Student: The target is a bacterial Fe2OG dioxygenase domain-containing protein: MYYLMGISLEEKIKKNFNLENSFDQVIINEYEPGQGISNHIDCVSCFEDIIISVSLLSSCVMQFSKDREQQEILLQPRSLLLLSGEARYHWKHGIKAVKNDKWSDTIIPRKRRISITFRKIKE

The starting nanobody is: QVQLVESGGGSVQAGGSLRLSCAASGYTHGITLYAWFRQAPGKGDERVAVIRVSTGATNYADSVKGRFTISQDNAKNTVYLQMNSLKPEDTALYYCASFTYFSSGIILANWGQGTQVTVSS

The two are predicted to dock like this:
């Protein structure tokens, strides 16, 4: 069983990041090898300042871009990604639609991956 | 990629000691801090101890101060939790987590699967 019971997983997020924020939207996405999502910024008028993504099952490389700057982050199983400040509002993020990721000098085959995203809806 | 593997758990009588290890492997460059958490049924997660990699500075939950000590061996990419004077209330699944703070405002946390500690009276 995943720790996917909403209260327990949200409590882990709050404790891991020492947050007092609450979240009222949870989205579960499943990715197969070759699937991705185009670079974007989550809707500024729709959601509050903090977005958290939990990664399960397998890894993928997430791309971050802002103007001429680029950053890649390897999202591993049992990882939590918190986006706030510039990362929330100015850096686009996405996942390339590929079957293999290159990370350092290693090739990591994509496998079935689950992401769980927590956001708070703006009034 | 960072992988965290805990070890050293087990069963022990009250008053005893255990030493937990958290071996970090893969890409460990840039990790800002490590923490030990514990999860007991019905009590939620508790952050037990924190160590900042660059300075060695530590912080502990009130429930374990004076009994538990977090330490690091950066040459081995390993973090330890020395647990002394164990009580039945310390029974929990203990897991370690790593935190990387990026200048862009991204915080990435990774955690292991944990190691069970059971303290019997």
């Amino acid at each position: 069983m995943y720790y996917l019971m909403g209260i327990s997983l949200e409590e882990k997020i709050k404790k891991n990041f020492n947050l007092e924020n609450s979240f009222d939207q949870v989205i579960i996405n499943e990715y197969e090898p070759g699937q991705g999502i185009s670079n974007h910024i989550d809707c500024v008028s729709c959601f509050e300042d903090i977005i958290i993504s939990v990664s399960l099952l397998s890894s993928c490389v997430m791309q971050f871009s802002k103007d001429r700057e680029q950053q890649e982050i390897l999202l591993q199983p049992r990882s939590l990604l918190l986006l706030s400040g510039e990362a929330r509002y100015h850096w686009k993020h996405g996942i390339k639609a590929v079957k293999n990721d290159k990370w350092s000098d290693t090739i990591i085959p994509r496998k079935r991956r689950i992401s769980i995203t927590f956001r708070k809806i703006k009034e | 990629q960072v992988q965290l593997v805990e070890s050293g758990g087990g069963s022990v009588q009250a008053g005893g000691s255990l030493r937990l290890s958290c071996a970090a492997s893969g890409y460990t460059h840039g990790i800002t801090l490590y923490a030990w958490f514990r999860q007991a049924p019905g009590k939620g997660d508790e952050r037990v101890a924190v160590i900042r990699v660059s300075t060695g500075a530590t912080n502990y939950a009130d429930s374990v101060k004076g009994r538990f000590t977090i330490s690091q061996d950066n040459a081995k990419n390993t973090v330890y939790l020395q647990m002394n004077s164990l009580k039945p209330e310390d029974t929990a699944l203990y897991y370690c987590a790593s935190f990387t703070y990026f200048s862009s405002g991204i915080i990435l946390a990774n955690w292991g699967q944990g190691t069970q500690v059971t303290v019997s009276s």

Every structure and outcome here is a prediction, and nothing rests on measured binding.

Numbering sequentially along each chain, what does Gly105 to Leu in the binder's CDR3 do?

Tutor: Predicted affinity falls sharply. The glycine backbone hydrogen-bonds to target Ser84, while the leucine variant cannot be placed reliably on the target. A side chain may crowd this spot or restrict the loop's shape.

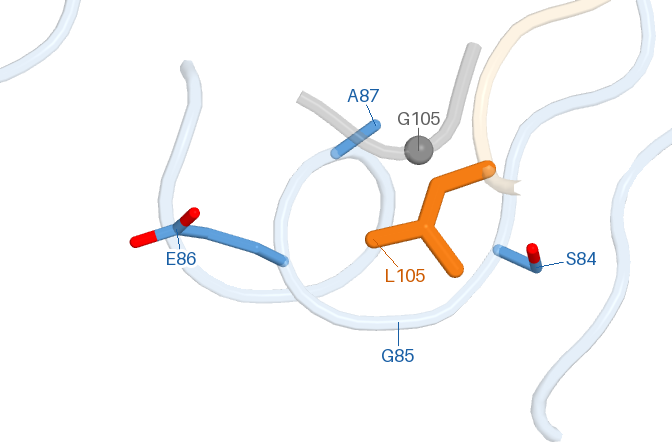
Gly105 to Leu beside target Ser84 to Ala87, with the old residue gray, the new one orange and the target blue. These views use one predicted model apiece and draw its polar contacts as dashes; the discussion ignores those that don't recur across predictions.

Student: And Gly105 to Pro?

Tutor: It ranks far worse than the start, again without a dependable binding arrangement. Proline restricts the backbone and lacks an amide hydrogen, either of which could disturb the contact with target Ser84.

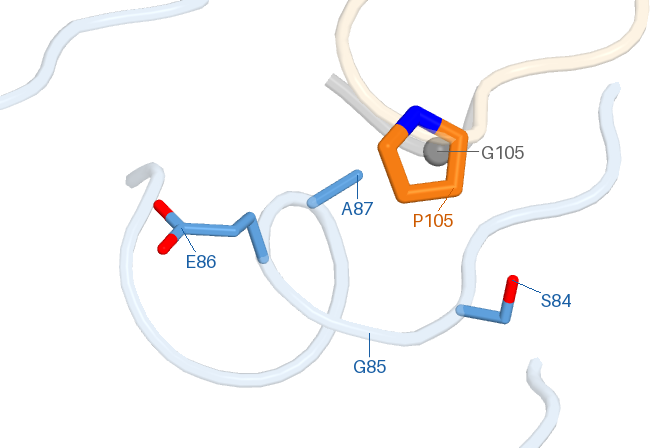
Gly105 to Pro near target Ser84, Gly85, Glu86 and Ala87.

Student: What about Leu108 to Trp, further along CDR3?

Tutor: It is predicted to bind much more weakly. Leucine rests against target Ile73, whereas tryptophan yields no trustworthy complex. Its double ring may be too large.

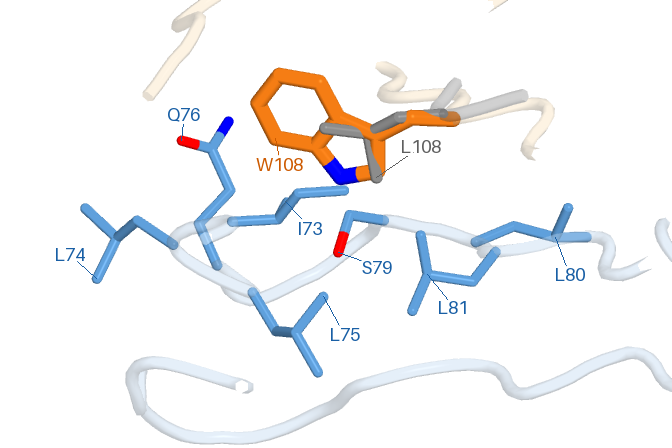
Leu108 to Trp among target Ile73, Leu75 and Leu81.

Student: How does Ala109 to Met fare next door?

Tutor: Predicted affinity rises greatly, making this the baseline. Alanine touches target Phe17 and Leu80; methionine keeps the backbone hydrogen bond to Leu80 but leans on target Lys12. The binder also shifts: its Gln3 meets target Gln76 and its His29 meets target Ile73 and Leu74, while its Val2 and Gly105 lose hydrogen bonds. The longer side chain may help directly or through this repositioning.

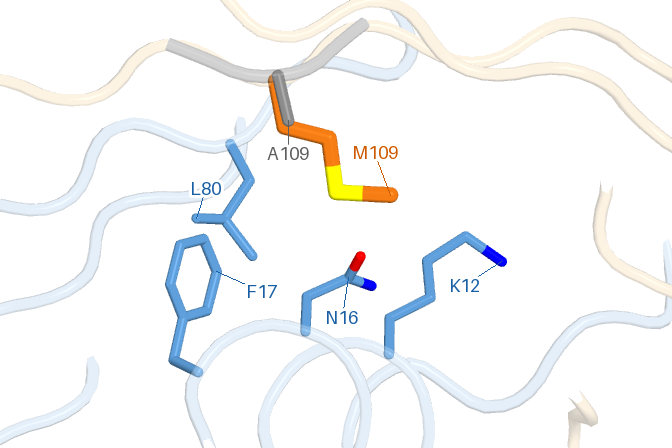
Ala109 to Met with target Lys12, Asn16, Phe17 and Leu80.

Student: What comes of Thr28 to Ile in CDR1 with Gly105 to Lys?

Tutor: The pair comes out far behind the baseline in the prediction. Neither residue at 28 holds a lasting contact. Lys105 gains a backbone bond to target Ser84 and touches target Gly85, where glycine only grazes the surface. Those gains don't explain the drop, though the binder's Gln3 and His29 contacts disappear.

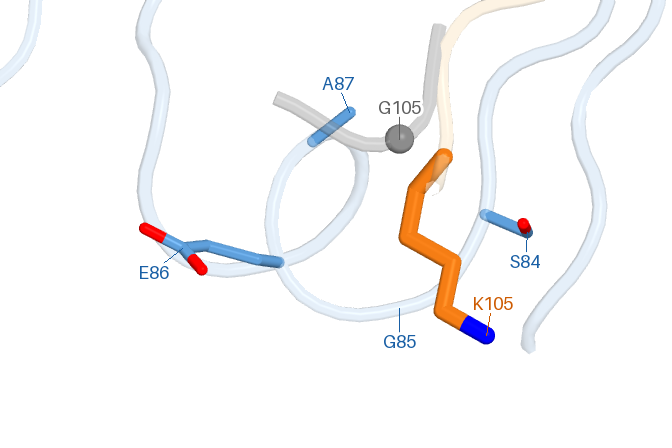
Gly105 to Lys beside target Ser84 to Ala87.

Student: And Leu108 to Gln?

Tutor: It ranks worse. Glutamine gives up target Ile73, hydrogen-bonds to the target's Leu74 backbone and touches its Leu81. A polar amide probably pays more to shed water in these greasy surroundings than the bond returns.

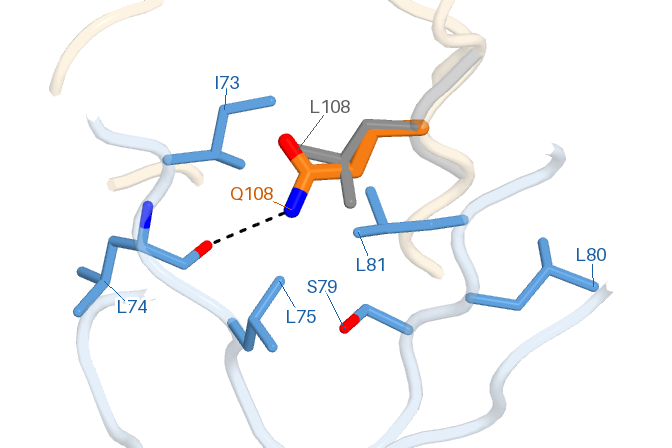
Leu108 to Gln near target Ile73, Leu74 and Leu81.

Student: What happens with Phe102 to Gly and Met109 to Gln, both in CDR3?

Tutor: Predicted affinity falls. Removing the ring at 102 ends its contact with target Gln71 and Ile73. Gln109 keeps the backbone bond to target Leu80 and adds hydrogen bonds to target Lys12 and Asn16. Lost packing may outweigh these, but either mutation could be responsible.

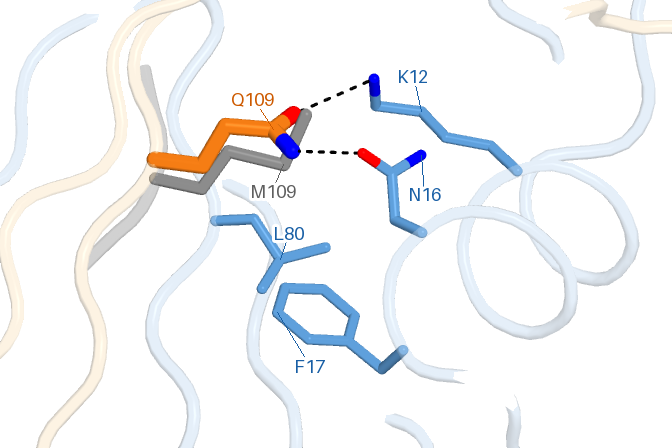
Met109 to Gln with target Lys12, Asn16 and Leu80.

Student: How about Ile106 to Tyr in the same loop?

Tutor: That design ranks far worse. Isoleucine nestles among target Phe64, Ile73, Leu81, Leu83 and Ala87. Tyrosine retains most of these and hydrogen-bonds to target Gln71, but loses Phe64. This hydrophobic patch seems to suit a compact, branched side chain better than a polar-tipped ring.

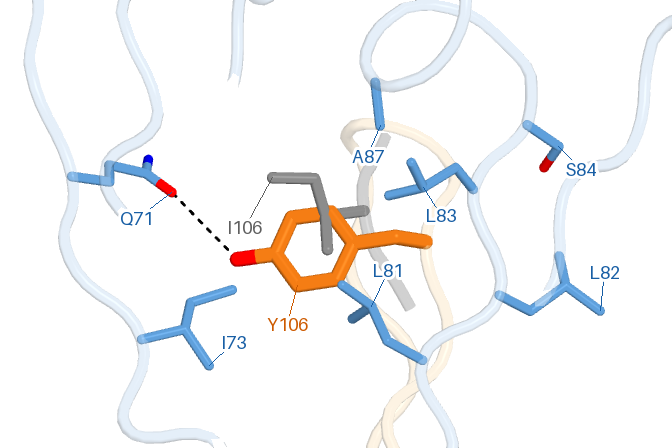
Ile106 to Tyr among target Gln71, Ile73, Leu81 and Leu83.

Student: And a CDR3 round combining Phe99 to Tyr with Gly105 to Arg?

Tutor: It is predicted to bind far more weakly. Tyr99 adds a hydrogen bond to target Asn16, which phenylalanine only touches, and Arg105 gains a backbone bond to target Ser84. The new bonds don't account for the result, though the earlier single mutations make losing glycine the likelier cause.

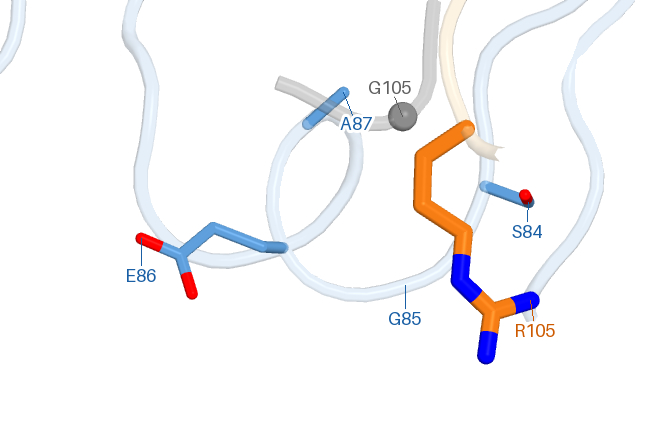
Gly105 to Arg beside target Ser84 to Ala87.

Student: What do Phe102 to Leu and Ile107 to Trp do in CDR3?

Tutor: Together they are predicted to bind more tightly, and both join the baseline. Leu102 keeps target Ile73 and releases Gln71. Trp107, like isoleucine, lies against target Phe17 and Leu82 and bonds to the Leu82 backbone; its broad ring may cover them better, though the credit cannot be divided.

The binder shifts, pairing its Gly105 backbone with target Ser84 and restoring its Gln1 and Val2 contacts. Its Gln3 and His29 contacts vanish, as in the preceding losing rounds, so they appear dispensable.

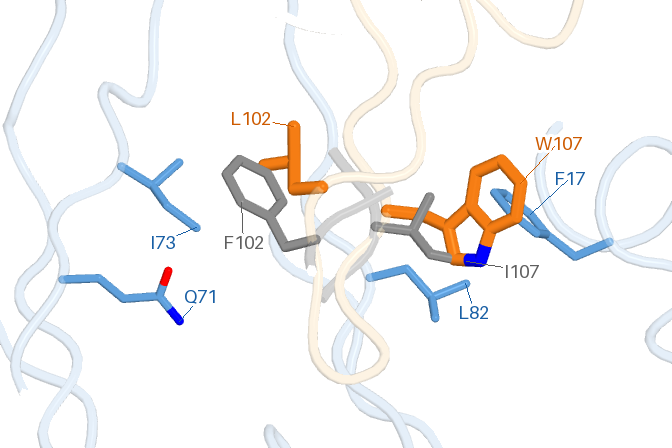
Ile107 to Trp and Phe102 to Leu with target Phe17, Gln71, Ile73 and Leu82.

Student: What about Gly105 to Gln with Leu108 to Phe?

Tutor: Predicted affinity falls steeply. In the baseline, Gly105 bonds to target Ser84 and Leu108 touches target Leu81. The variant's placement is too uncertain to read contacts from, but both positions have already resisted larger residues.

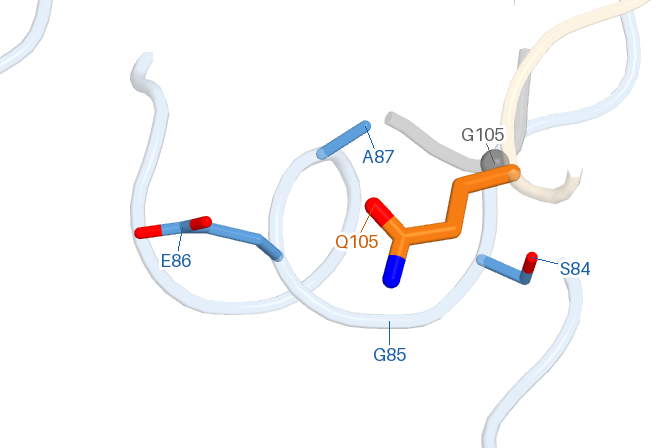
Gly105 to Gln near target Ser84 to Ala87.

Student: And Leu33 to Ala in CDR1 with Phe99 to Leu?

Tutor: This pair comes out ahead in the prediction and becomes the baseline. Position 33 has no persistent target contact before or after, and Leu99 gives up phenylalanine's contacts with target Asn16 and Phe17. The contacts leave this gain unexplained.

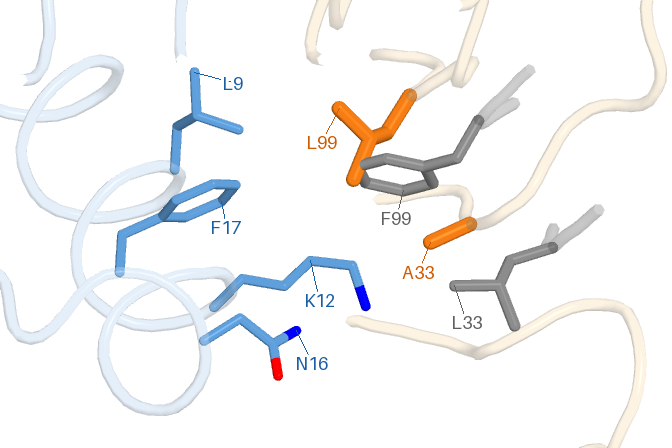
Phe99 to Leu and Leu33 to Ala with target Lys12, Asn16 and Phe17.

Student: How do Trp107 to Val and Leu108 to Asn fare?

Tutor: They rank far worse. Valine keeps target Phe17 and the backbone bond to target Leu82, but no longer packs against Leu82. Asparagine trades contact with target Leu81 for a hydrogen bond to the target's Leu80 backbone. Both remove hydrophobic surface, a plausible cause.

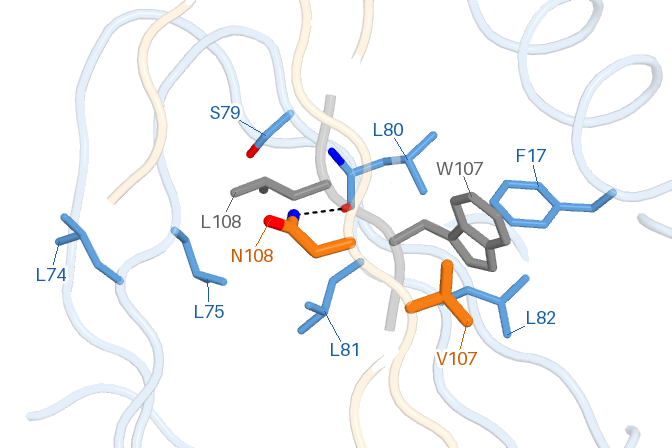
Trp107 to Val and Leu108 to Asn near target Phe17, Leu80, Leu81 and Leu82.

Student: What of Leu102 to Phe with Leu108 to Phe?

Tutor: Much weaker binding is predicted. Position 102 still touches target Ile73, and Phe108 reaches target Leu75 and Ser79 as well as Leu81, but binder Ser103 loses its hydrogen bond to target Gln71. Crowding at 108 would fit the tryptophan result there, although this round doesn't isolate it.

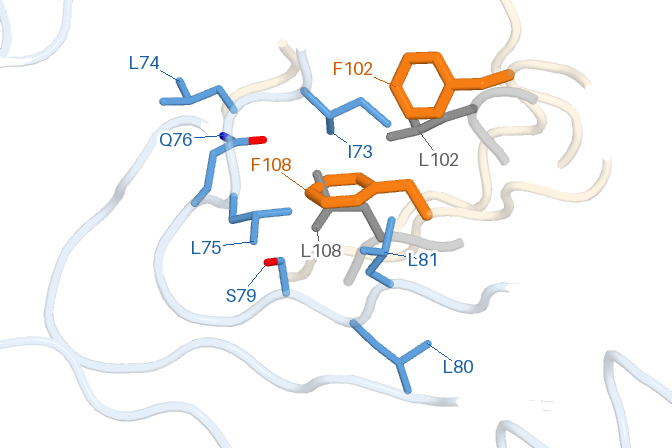
Leu108 to Phe and Leu102 to Phe with target Ile73, Leu75, Ser79 and Leu81.

Student: And Ala33 to Thr with Leu99 to Phe?

Tutor: The design comes out far behind in the prediction, so the baseline stands. Position 33 still makes no stable contact, Phe99 regains target Asn16, and binder Arg47 hydrogen-bonds to that same residue. These additions offer no explanation for the loss.

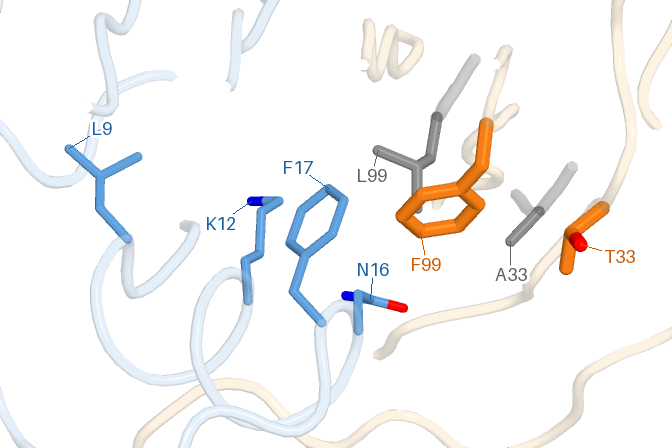
Leu99 to Phe and Ala33 to Thr with target Lys12, Asn16 and Phe17.

Student: Which design ranks best overall?

Tutor: The one carrying Leu33 to Ala, Phe99 to Leu, Phe102 to Leu, Ile107 to Trp and Ala109 to Met. It ranks far better than the start, with a confidently predicted interface: QVQLVESGGGSVQAGGSLRLSCAASGYTHGITAYAWFRQAPGKGDERVAVIRVSTGATNYADSVKGRFTISQDNAKNTVYLQMNSLKPEDTALYYCASLTYLSSGIWLMNWGQGTQVTVSS

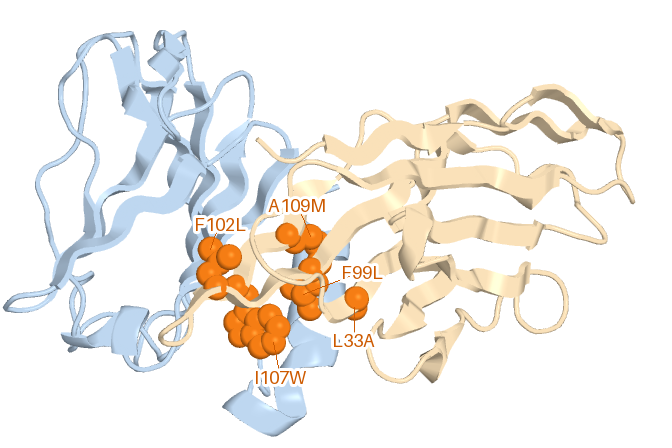
The final complex, with the target pale blue, the binder pale orange and side chains that differ from the start as orange spheres.

Student: So what does this target want from a binder?

Tutor: The predictions favor backbone pairing along the target's edge: binder Ser104, Gly105, Trp107, Met109 and framework Trp111 bond to target Ala87, Ser84, Leu82, Leu80 and Arg78, respectively.

Around that pairing, they favor hydrophobic side chains of fitting size: isoleucine at 106 against target Phe64, Ile73 and Leu83, leucine at 108 against target Leu81, and methionine at 109, the only gain traced to a single mutation. Tryptophan at 107 over target Phe17 and Leu82 is favored together with leucine at 102 on target Ile73. The smaller Ala33 and Leu99 are likewise supported only as a pair.

They favor keeping glycine at 105, and avoiding tyrosine at 106 and aromatic or amide side chains at 108. Extra side-chain hydrogen bonds are a poor guide here, since they repeatedly appear in designs predicted to bind more weakly.